# Minibinder substitutions at the interface with small ubiquitin-related modifier

The target was small ubiquitin-related modifier from Lophotrochozoa.

Target sequence: MTDKETKDVKPNTDHVNLRVSNQDGSSVTFKIKKHASLKKLMNAYCAREGIDMNAVKFRFDGVPLNPEDTAADLNMEDDDTIDVFQNQTGGGLVEAC

Starting binder sequence: SLYSLASEYESASMISALSEVPNADMLIKVLDDPDMGFSEYNLSIILLNFLRRNPQQIRELEARARAAKNPKVRRAFLEALREIRQ

Predicted complex (target, then binder):
Amino acid sequence: MTDKETKDVKPNTDHVNLRVSNQDGSSVTFKIKKHASLKKLMNAYCAREGIDMNAVKFRFDGVPLNPEDTAADLNMEDDDTIDVFQNQTGGGLVEAC
Amino acid sequence: SLYSLASEYESASMISALSEVPNADMLIKVLDDPDMGFSEYNLSIILLNFLRRNPQQIRELEARARAAKNPKVRRAFLEALREIRQ
Repeated sequence: MTDKETKDVKPNTDHVNLRVSNQDGSSVTFKIKKHASLKKLMNAYCAREGIDMNAVKFRFDGVPLNPEDTAADLNMEDDDTIDVFQNQTGGGLVEAC
Repeated sequence: SLYSLASEYESASMISALSEVPNADMLIKVLDDPDMGFSEYNLSIILLNFLRRNPQQIRELEARARAAKNPKVRRAFLEALREIRQ
């Protein structure tokens, strides 16, 4: 029995392609292991941009990412986008609680 | 292609991104980080690309590579330097 591509067969590879985009329109694509921490991606991106990792926040679908998160933890799929925002470090309070 | 098949926690896109790091100090800090898990071969490619883009930083890159805690970084630097000089 030969099935078409309509089966629920996502590439069950160890890797995922993720785009990292900032608000200036710059983007970089990384291929990483789904179960590897996103720390590698974050470090590589920040080094490329010449910025301190502590100066930015990474978000997926508006949710903050932690360095220990993995693409698998957050159910990321190929060609998903991680957004990078400048971190506000003064005081740490959100104005609208 | 190399972009699709560079799978050992070093993708072609990651190598390309790290080849664009703007200065030697930041580059060595990332490459020396054991959590990044770079192979000696991929380290040499990244360092070679940096040297080709930033020949004016060769002395600083050498000093930083010599000070790196991971000896693979120093060996990869020497290989990249050999490639430049051939």

None of these binders was made or assayed, and all structures and effects on binding are computed predictions.

## The binder's first two helices and the loop beyond them

The first design carried aspartate in place of Ser16, in binder helix 1, and predicted affinity was essentially unchanged. Neither side chain made steady contact with the target. Elsewhere, binder Glu10 settled against target Ile32, while binder Ser11 lost its packing and backbone hydrogen bond with target Lys31. The starting design remained the incumbent.

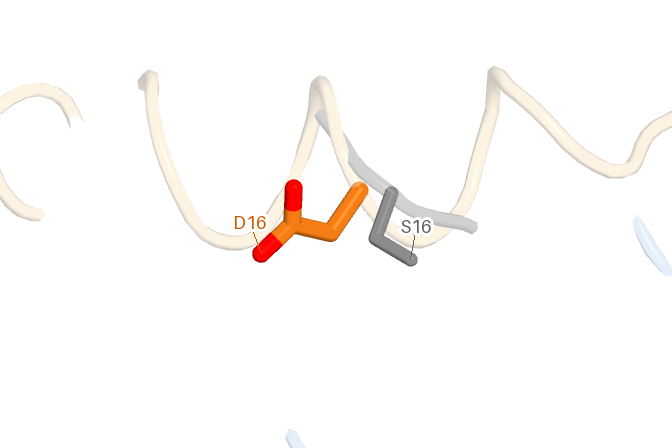
Aspartate (orange) in place of binder Ser16 (gray), with no target residue near enough to appear in the blue used for the target in close-ups. Dashes in these pictures mark polar contacts in a single prediction; a bond that most other predictions lack is treated as absent in the text.

Arginine in place of Val30, in binder helix 2, was predicted to diminish binding. Valine had rested against Ala47 of the target helix, whereas the variant could not be docked reliably. A long, charged side chain probably fitted poorly against this small nonpolar patch, and valine was retained.

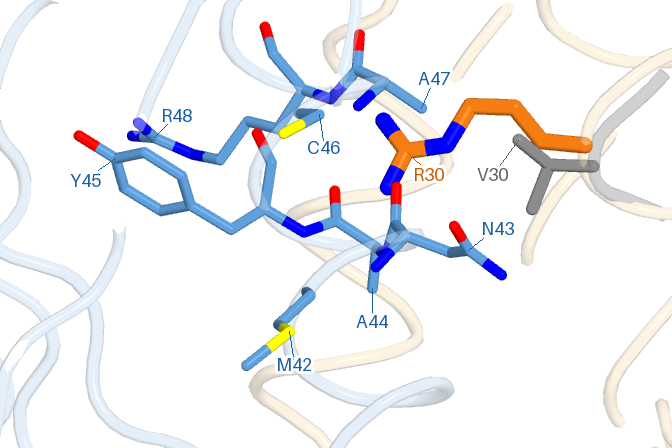
Arginine in place of binder Val30, overlaid on the earlier pose beside target residues Met42 to Arg48.

With glutamate in place of Asp35, in a binder loop, predicted affinity held steady. The longer acid preserved the salt bridge to target Lys39 and also lay against that residue. The added contact brought no evident benefit, and the incumbent stood.

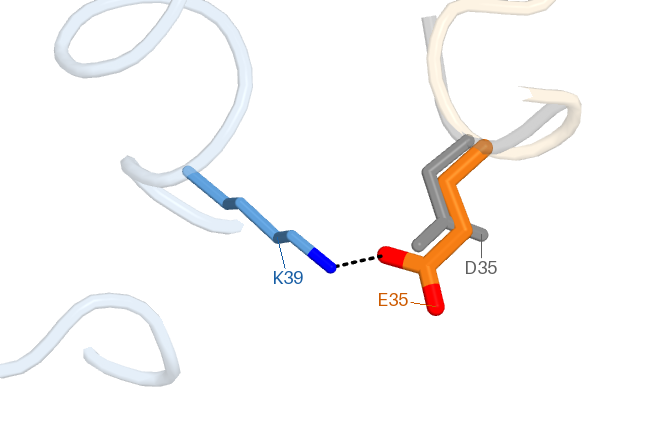
Glutamate in place of binder Asp35, with target Lys39.

Predicted affinity fell with isoleucine in place of Leu18, in binder helix 1. Leucine had packed against target Ala44, but the variant's placement was uncertain. Isoleucine branches at the β-carbon, close to the backbone, which may have suited the helix or its packing less well. Leucine was kept.

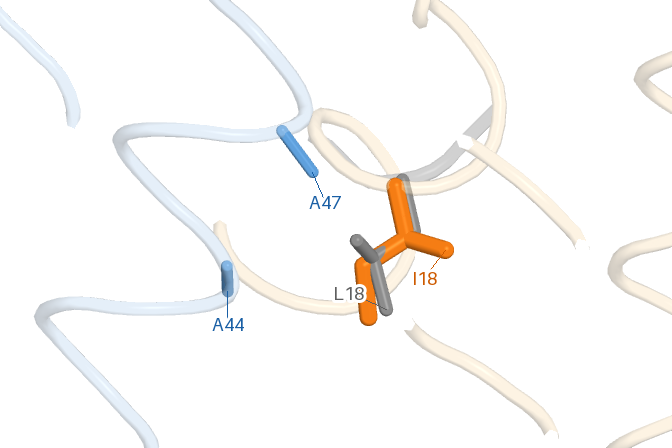
Isoleucine in place of binder Leu18, superimposed on the earlier pose with target Ala44 and Ala47.

## The two ends of binder helix 1

Methionine in place of Ala6, in the binder's N-terminal loop, gave a predicted gain and became the incumbent. Alanine had made no steady contact, and methionine only grazed target Lys40. Nearby, binder Ser7 gained a hydrogen bond to target His15, and binder Tyr9 came to rest on target His15 and Lys31, while binder Ser11 let go of Lys31. The benefit may therefore have been indirect, arising from better seating of this segment on the target's strands.

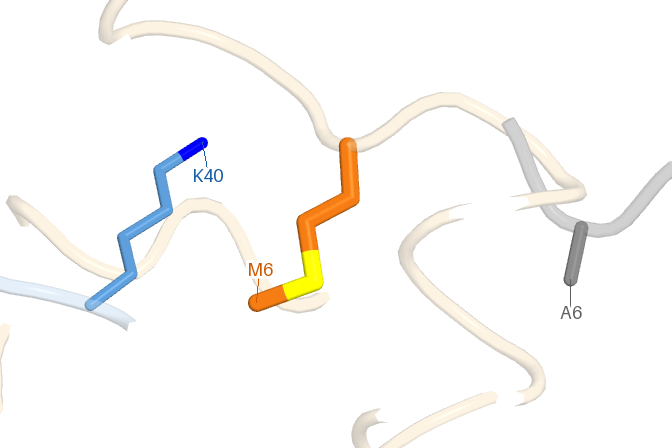
Methionine in place of binder Ala6 near target Lys40, with the old binder overlaid on the new pose.

Predicted affinity rose sharply with alanine in place of Val21, in the loop after binder helix 1. Valine had packed against target Ala47 and Arg48. Alanine made only light contact with them, but the adjacent binder Pro22 now reached target Glu49. Removing bulk probably let the loop settle around the end of the target helix, and this design became the incumbent.

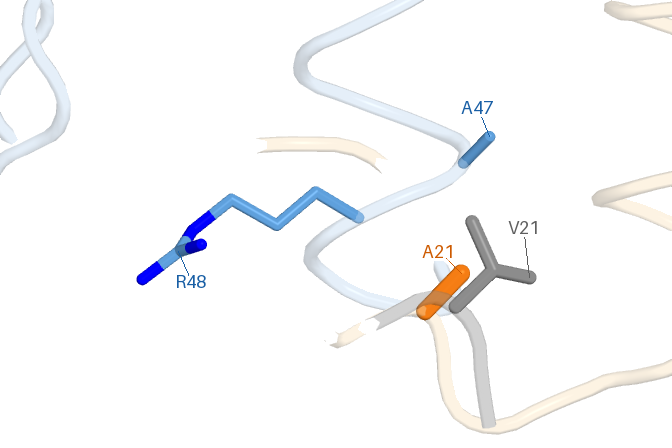
Alanine in place of binder Val21, with target Ala47 and Arg48.

Leucine in place of the new Ala21 produced a large predicted loss. The light contact with target Ala47 and Arg48 gave way to a complex with no dependable arrangement. Alanine, valine and leucine thus fared progressively worse with increasing size, suggesting that there was little room here. Alanine stayed.

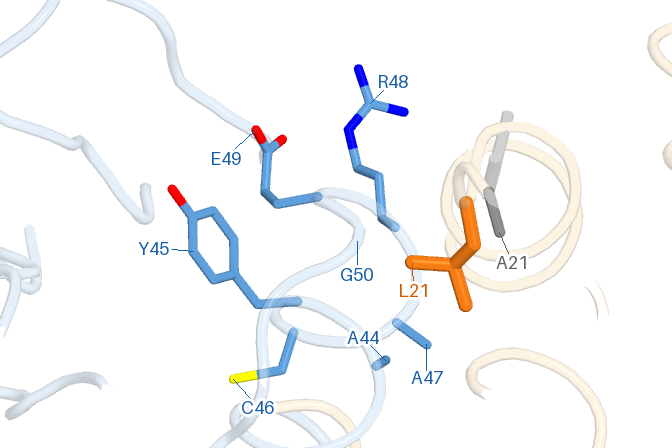
Leucine in place of binder Ala21, laid over the earlier pose alongside target residues Ala44 to Gly50.

Predicted affinity was lower with valine in place of binder Leu18. Valine still met target Ala44, but farther along the helix binder Tyr9 left target His15, and binder Glu10 lost its packing and backbone hydrogen bond with target Lys33. Both β-branched replacements had now fallen short, so leucine's shape may have helped to position the whole helix. The substitution was discarded.

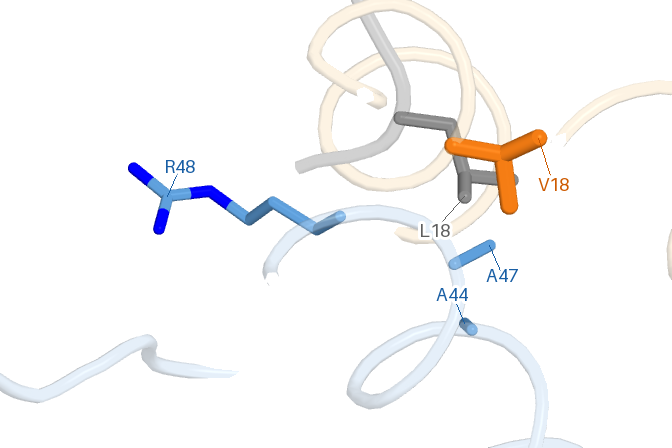
Valine in place of binder Leu18, with target Ala44, Ala47 and Arg48.

Aspartate in place of Ser7, in the binder's N-terminal loop, was predicted to boost binding and was carried forward. Both residues formed a hydrogen bond to target His15, so the contacts alone did not explain the gain. A negative charge may have been welcome near target Lys33.

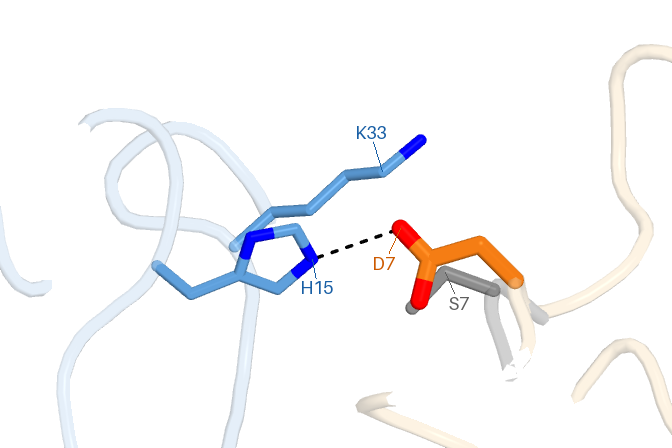
Aspartate in place of binder Ser7, with target His15 and Lys33.

## Outlying positions and the middle of binder helix 1

Aspartate in place of Arg59, in binder helix 4, left predicted affinity about the same. Neither residue engaged the target, which probably explains why even a reversal of charge mattered so little. The incumbent kept its arginine.

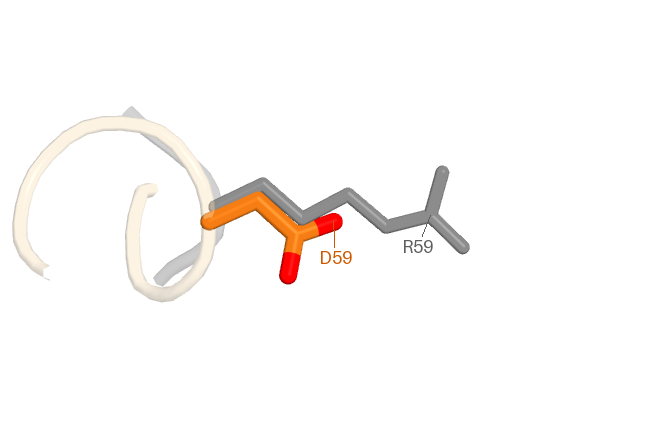
Aspartate in place of binder Arg59, with no target residue close enough to be drawn.

Asparagine in place of binder Asp35 was also neutral for predicted binding. The uncharged amide gave up the salt bridge to target Lys39 and merely brushed target Lys40. Since neither lengthening the acid nor removing its charge had much effect, the bridge appeared dispensable. The incumbent was unchanged.

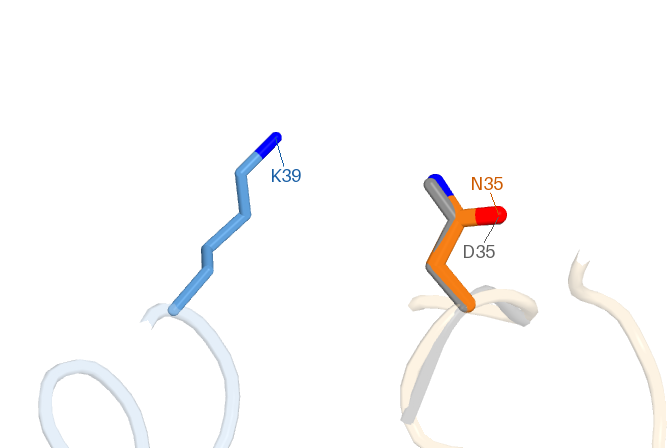
Asparagine in place of binder Asp35, with target Lys39.

A large predicted loss followed from glycine in place of Glu10, in binder helix 1. Glutamate had lain against target Ile32 and Lys33, whereas glycine made only glancing contact with target Lys31. Binder Asp7 also lost its hydrogen bond to target His15. Removing the side chain probably cost an anchor for this segment, and glycine's flexibility may have loosened the helix as well. Glutamate was retained.

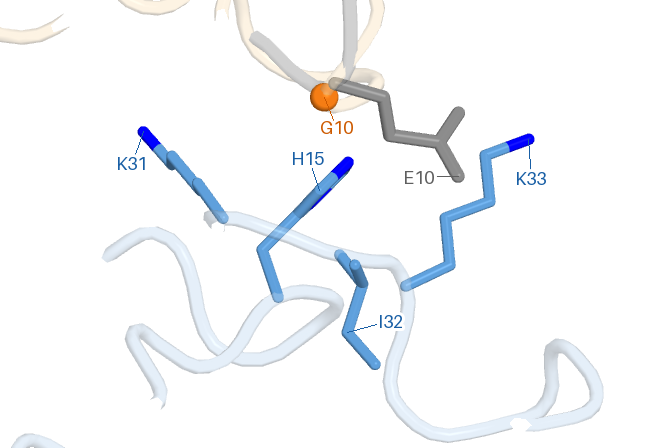
Glycine in place of binder Glu10, with target His15, Lys31, Ile32 and Lys33.

With arginine in place of Met14, in the same binder helix, predicted affinity fell steeply. Methionine had nestled among target Phe30, Lys40 and Ala44, where a strand meets the helix. Arginine found no stable partner, and the binder adopted a different pose. This largely nonpolar site, bordered by a lysine, was probably inhospitable to a positive charge, and the design was set aside.

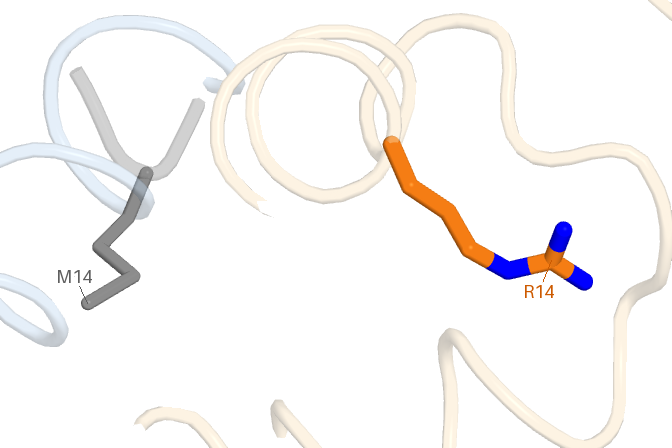
Arginine in place of binder Met14, with the old binder overlaid on the new pose and no target residue within drawing range.

Predicted affinity was higher with valine in place of Ser11, also in binder helix 1, and this design became the incumbent. Neither the serine, by this stage, nor the valine held a steady target contact. Binder Ala17 gained packing on target Arg48, while binder Ser13 and Met14 lost packing on target Lys31 and Ala44, respectively. These shifts offered no clear explanation for the gain.

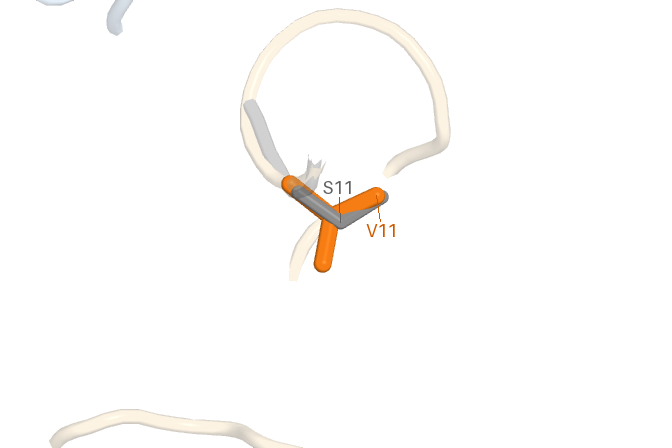
Valine in place of binder Ser11, with no target residue near enough to be shown.

## The target's strands and the binder loops flanking helix 1

Arginine in place of binder Glu10 was predicted to diminish binding greatly. In the incumbent, glutamate packed against target Ile32 and Lys33 and formed a hydrogen bond to the Lys33 backbone. With arginine, no trustworthy pose emerged. Its positive group could not accept a hydrogen bond as a carboxylate does, and may have been repelled by the target's nearby lysines. The incumbent stood.

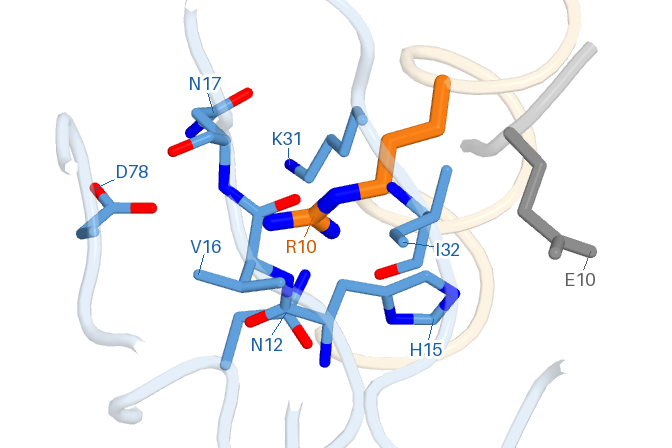
Arginine in place of binder Glu10, superimposed on the earlier pose among target residues including His15, Lys31, Ile32 and Asp78.

Predicted affinity dropped markedly with phenylalanine in place of Asn23, in the loop after binder helix 1. Asparagine had only skimmed target Gly50. Phenylalanine made no lasting contact, and the binder docked differently. So faint a contact hardly accounted for the loss, although the aromatic ring may have disturbed the loop's shape. Asparagine was kept.

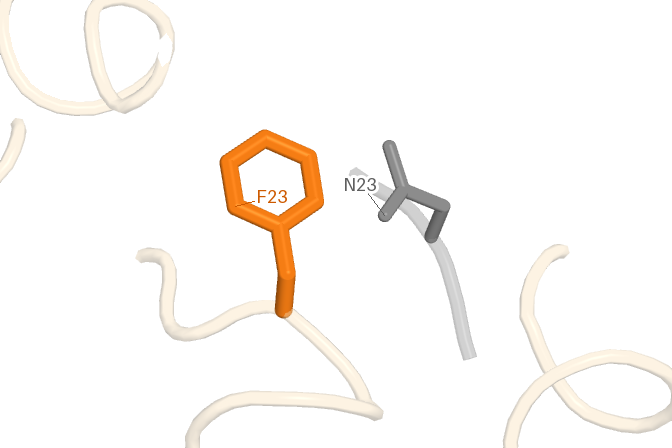
Phenylalanine in place of binder Asn23, with the old binder laid over the new pose and no target residue close enough to appear.

Glutamate in place of Ser4, near the binder's N-terminus, made no appreciable difference to predicted affinity and was not adopted. Serine had lacked a steady partner, whereas glutamate formed a salt bridge with target Lys33. That lysine was already paired with binder Asp7 in the incumbent, so another acid may have had little to add.

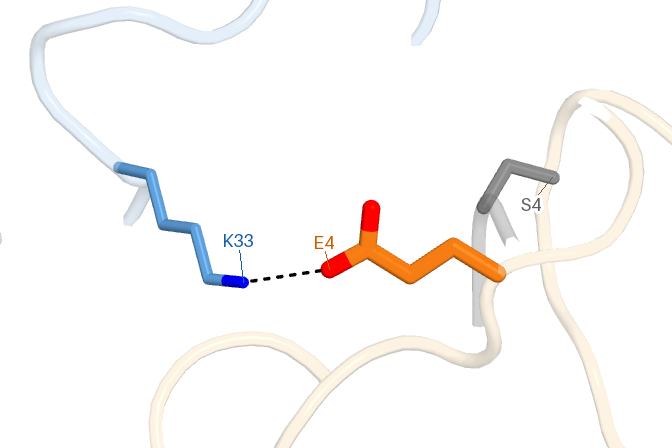
Glutamate in place of binder Ser4, with target Lys33.

With tyrosine in place of binder Glu10, predicted affinity was much lower. Tyrosine formed a hydrogen bond to target His15 and packed against target His15, Lys31 and Ile32, but the contacts with target Lys33 disappeared. Binder Asp7 also lost its hydrogen bond to target His15, and binder Tyr9 its packing there, so the new ring apparently displaced its neighbors. Glycine, arginine and tyrosine all lacked the carboxylate, pointing to a specific role for glutamate, which was retained.

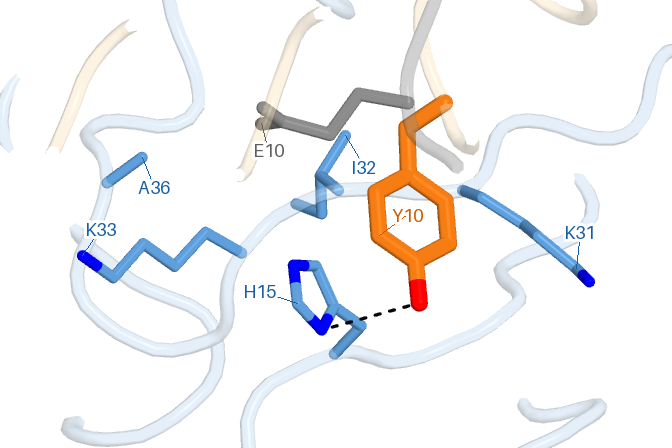
Tyrosine in place of binder Glu10, with target His15, Lys31, Ile32, Lys33 and Ala36.

Asparagine in place of binder Asp7 caused a large predicted loss and was discarded. The amide kept the hydrogen bond to target His15, but lost the packing against it and the salt bridge to target Lys33. Binder Glu10 also lost its hydrogen bond to the target Lys33 backbone. Serine and asparagine could both bond to the histidine, yet each fared worse than aspartate, suggesting that the negative charge was what mattered.

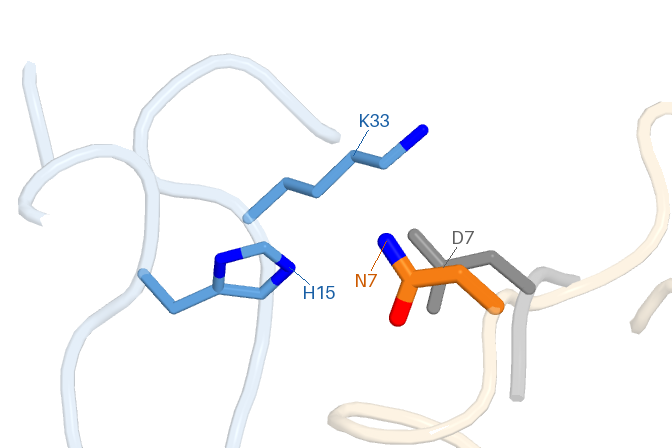
Asparagine in place of binder Asp7, with target His15 and Lys33.

## The complete interface

The best design combined methionine in place of Ala6, aspartate in place of Ser7, valine in place of Ser11 and alanine in place of Val21. Its interface was modelled with confidence, and its predicted affinity was far higher than that of the starting design.

Final binder sequence: SLYSLMDEYEVASMISALSEAPNADMLIKVLDDPDMGFSEYNLSIILLNFLRRNPQQIRELEARARAAKNPKVRRAFLEALREIRQ

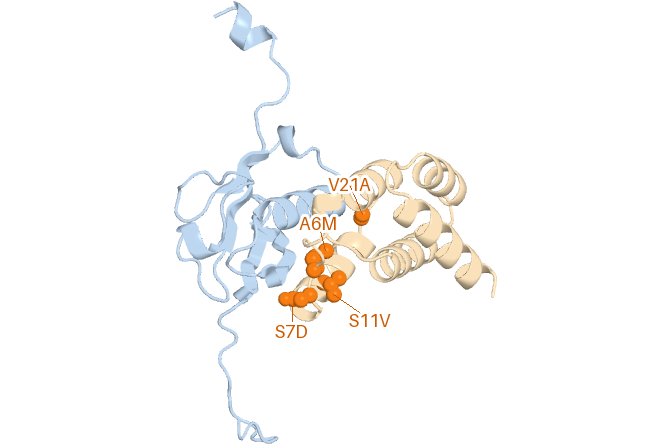
The whole final complex, with the target in pale blue, the binder in pale orange and the side chains that differ from the start as orange spheres.

At the target's strands, the predictions favored acidic binder side chains: Asp7 against target His15 and Lys33, and Glu10 against target Ile32 and the Lys33 backbone. Binder Tyr9 and Ser13 extended this contact to target Lys31 and Phe30, although neither was varied.

Toward the target helix, the predictions favored nonpolar side chains of suitable shape. These were binder Met14 against target Phe30 and Lys40, Leu18 against target Ala44, and Val30 against target Asn43 and Ala47, with a small residue such as alanine at binder position 21. Binder Ala17, Glu20, Pro22, Met26 and Met36 also contacted the helix or the loop after it, but were not varied. Binder Met6 and Val11 were favored too, probably for indirect reasons.

The predictions argued against removing the acid at binder position 7 or 10, arginine at 14 or 30, β-branching at 18, and bulky side chains at 21 or 23. Salt bridges from binder positions 4 and 35, and added negative charge away from the interface at 16 and 59, made little difference to predicted affinity.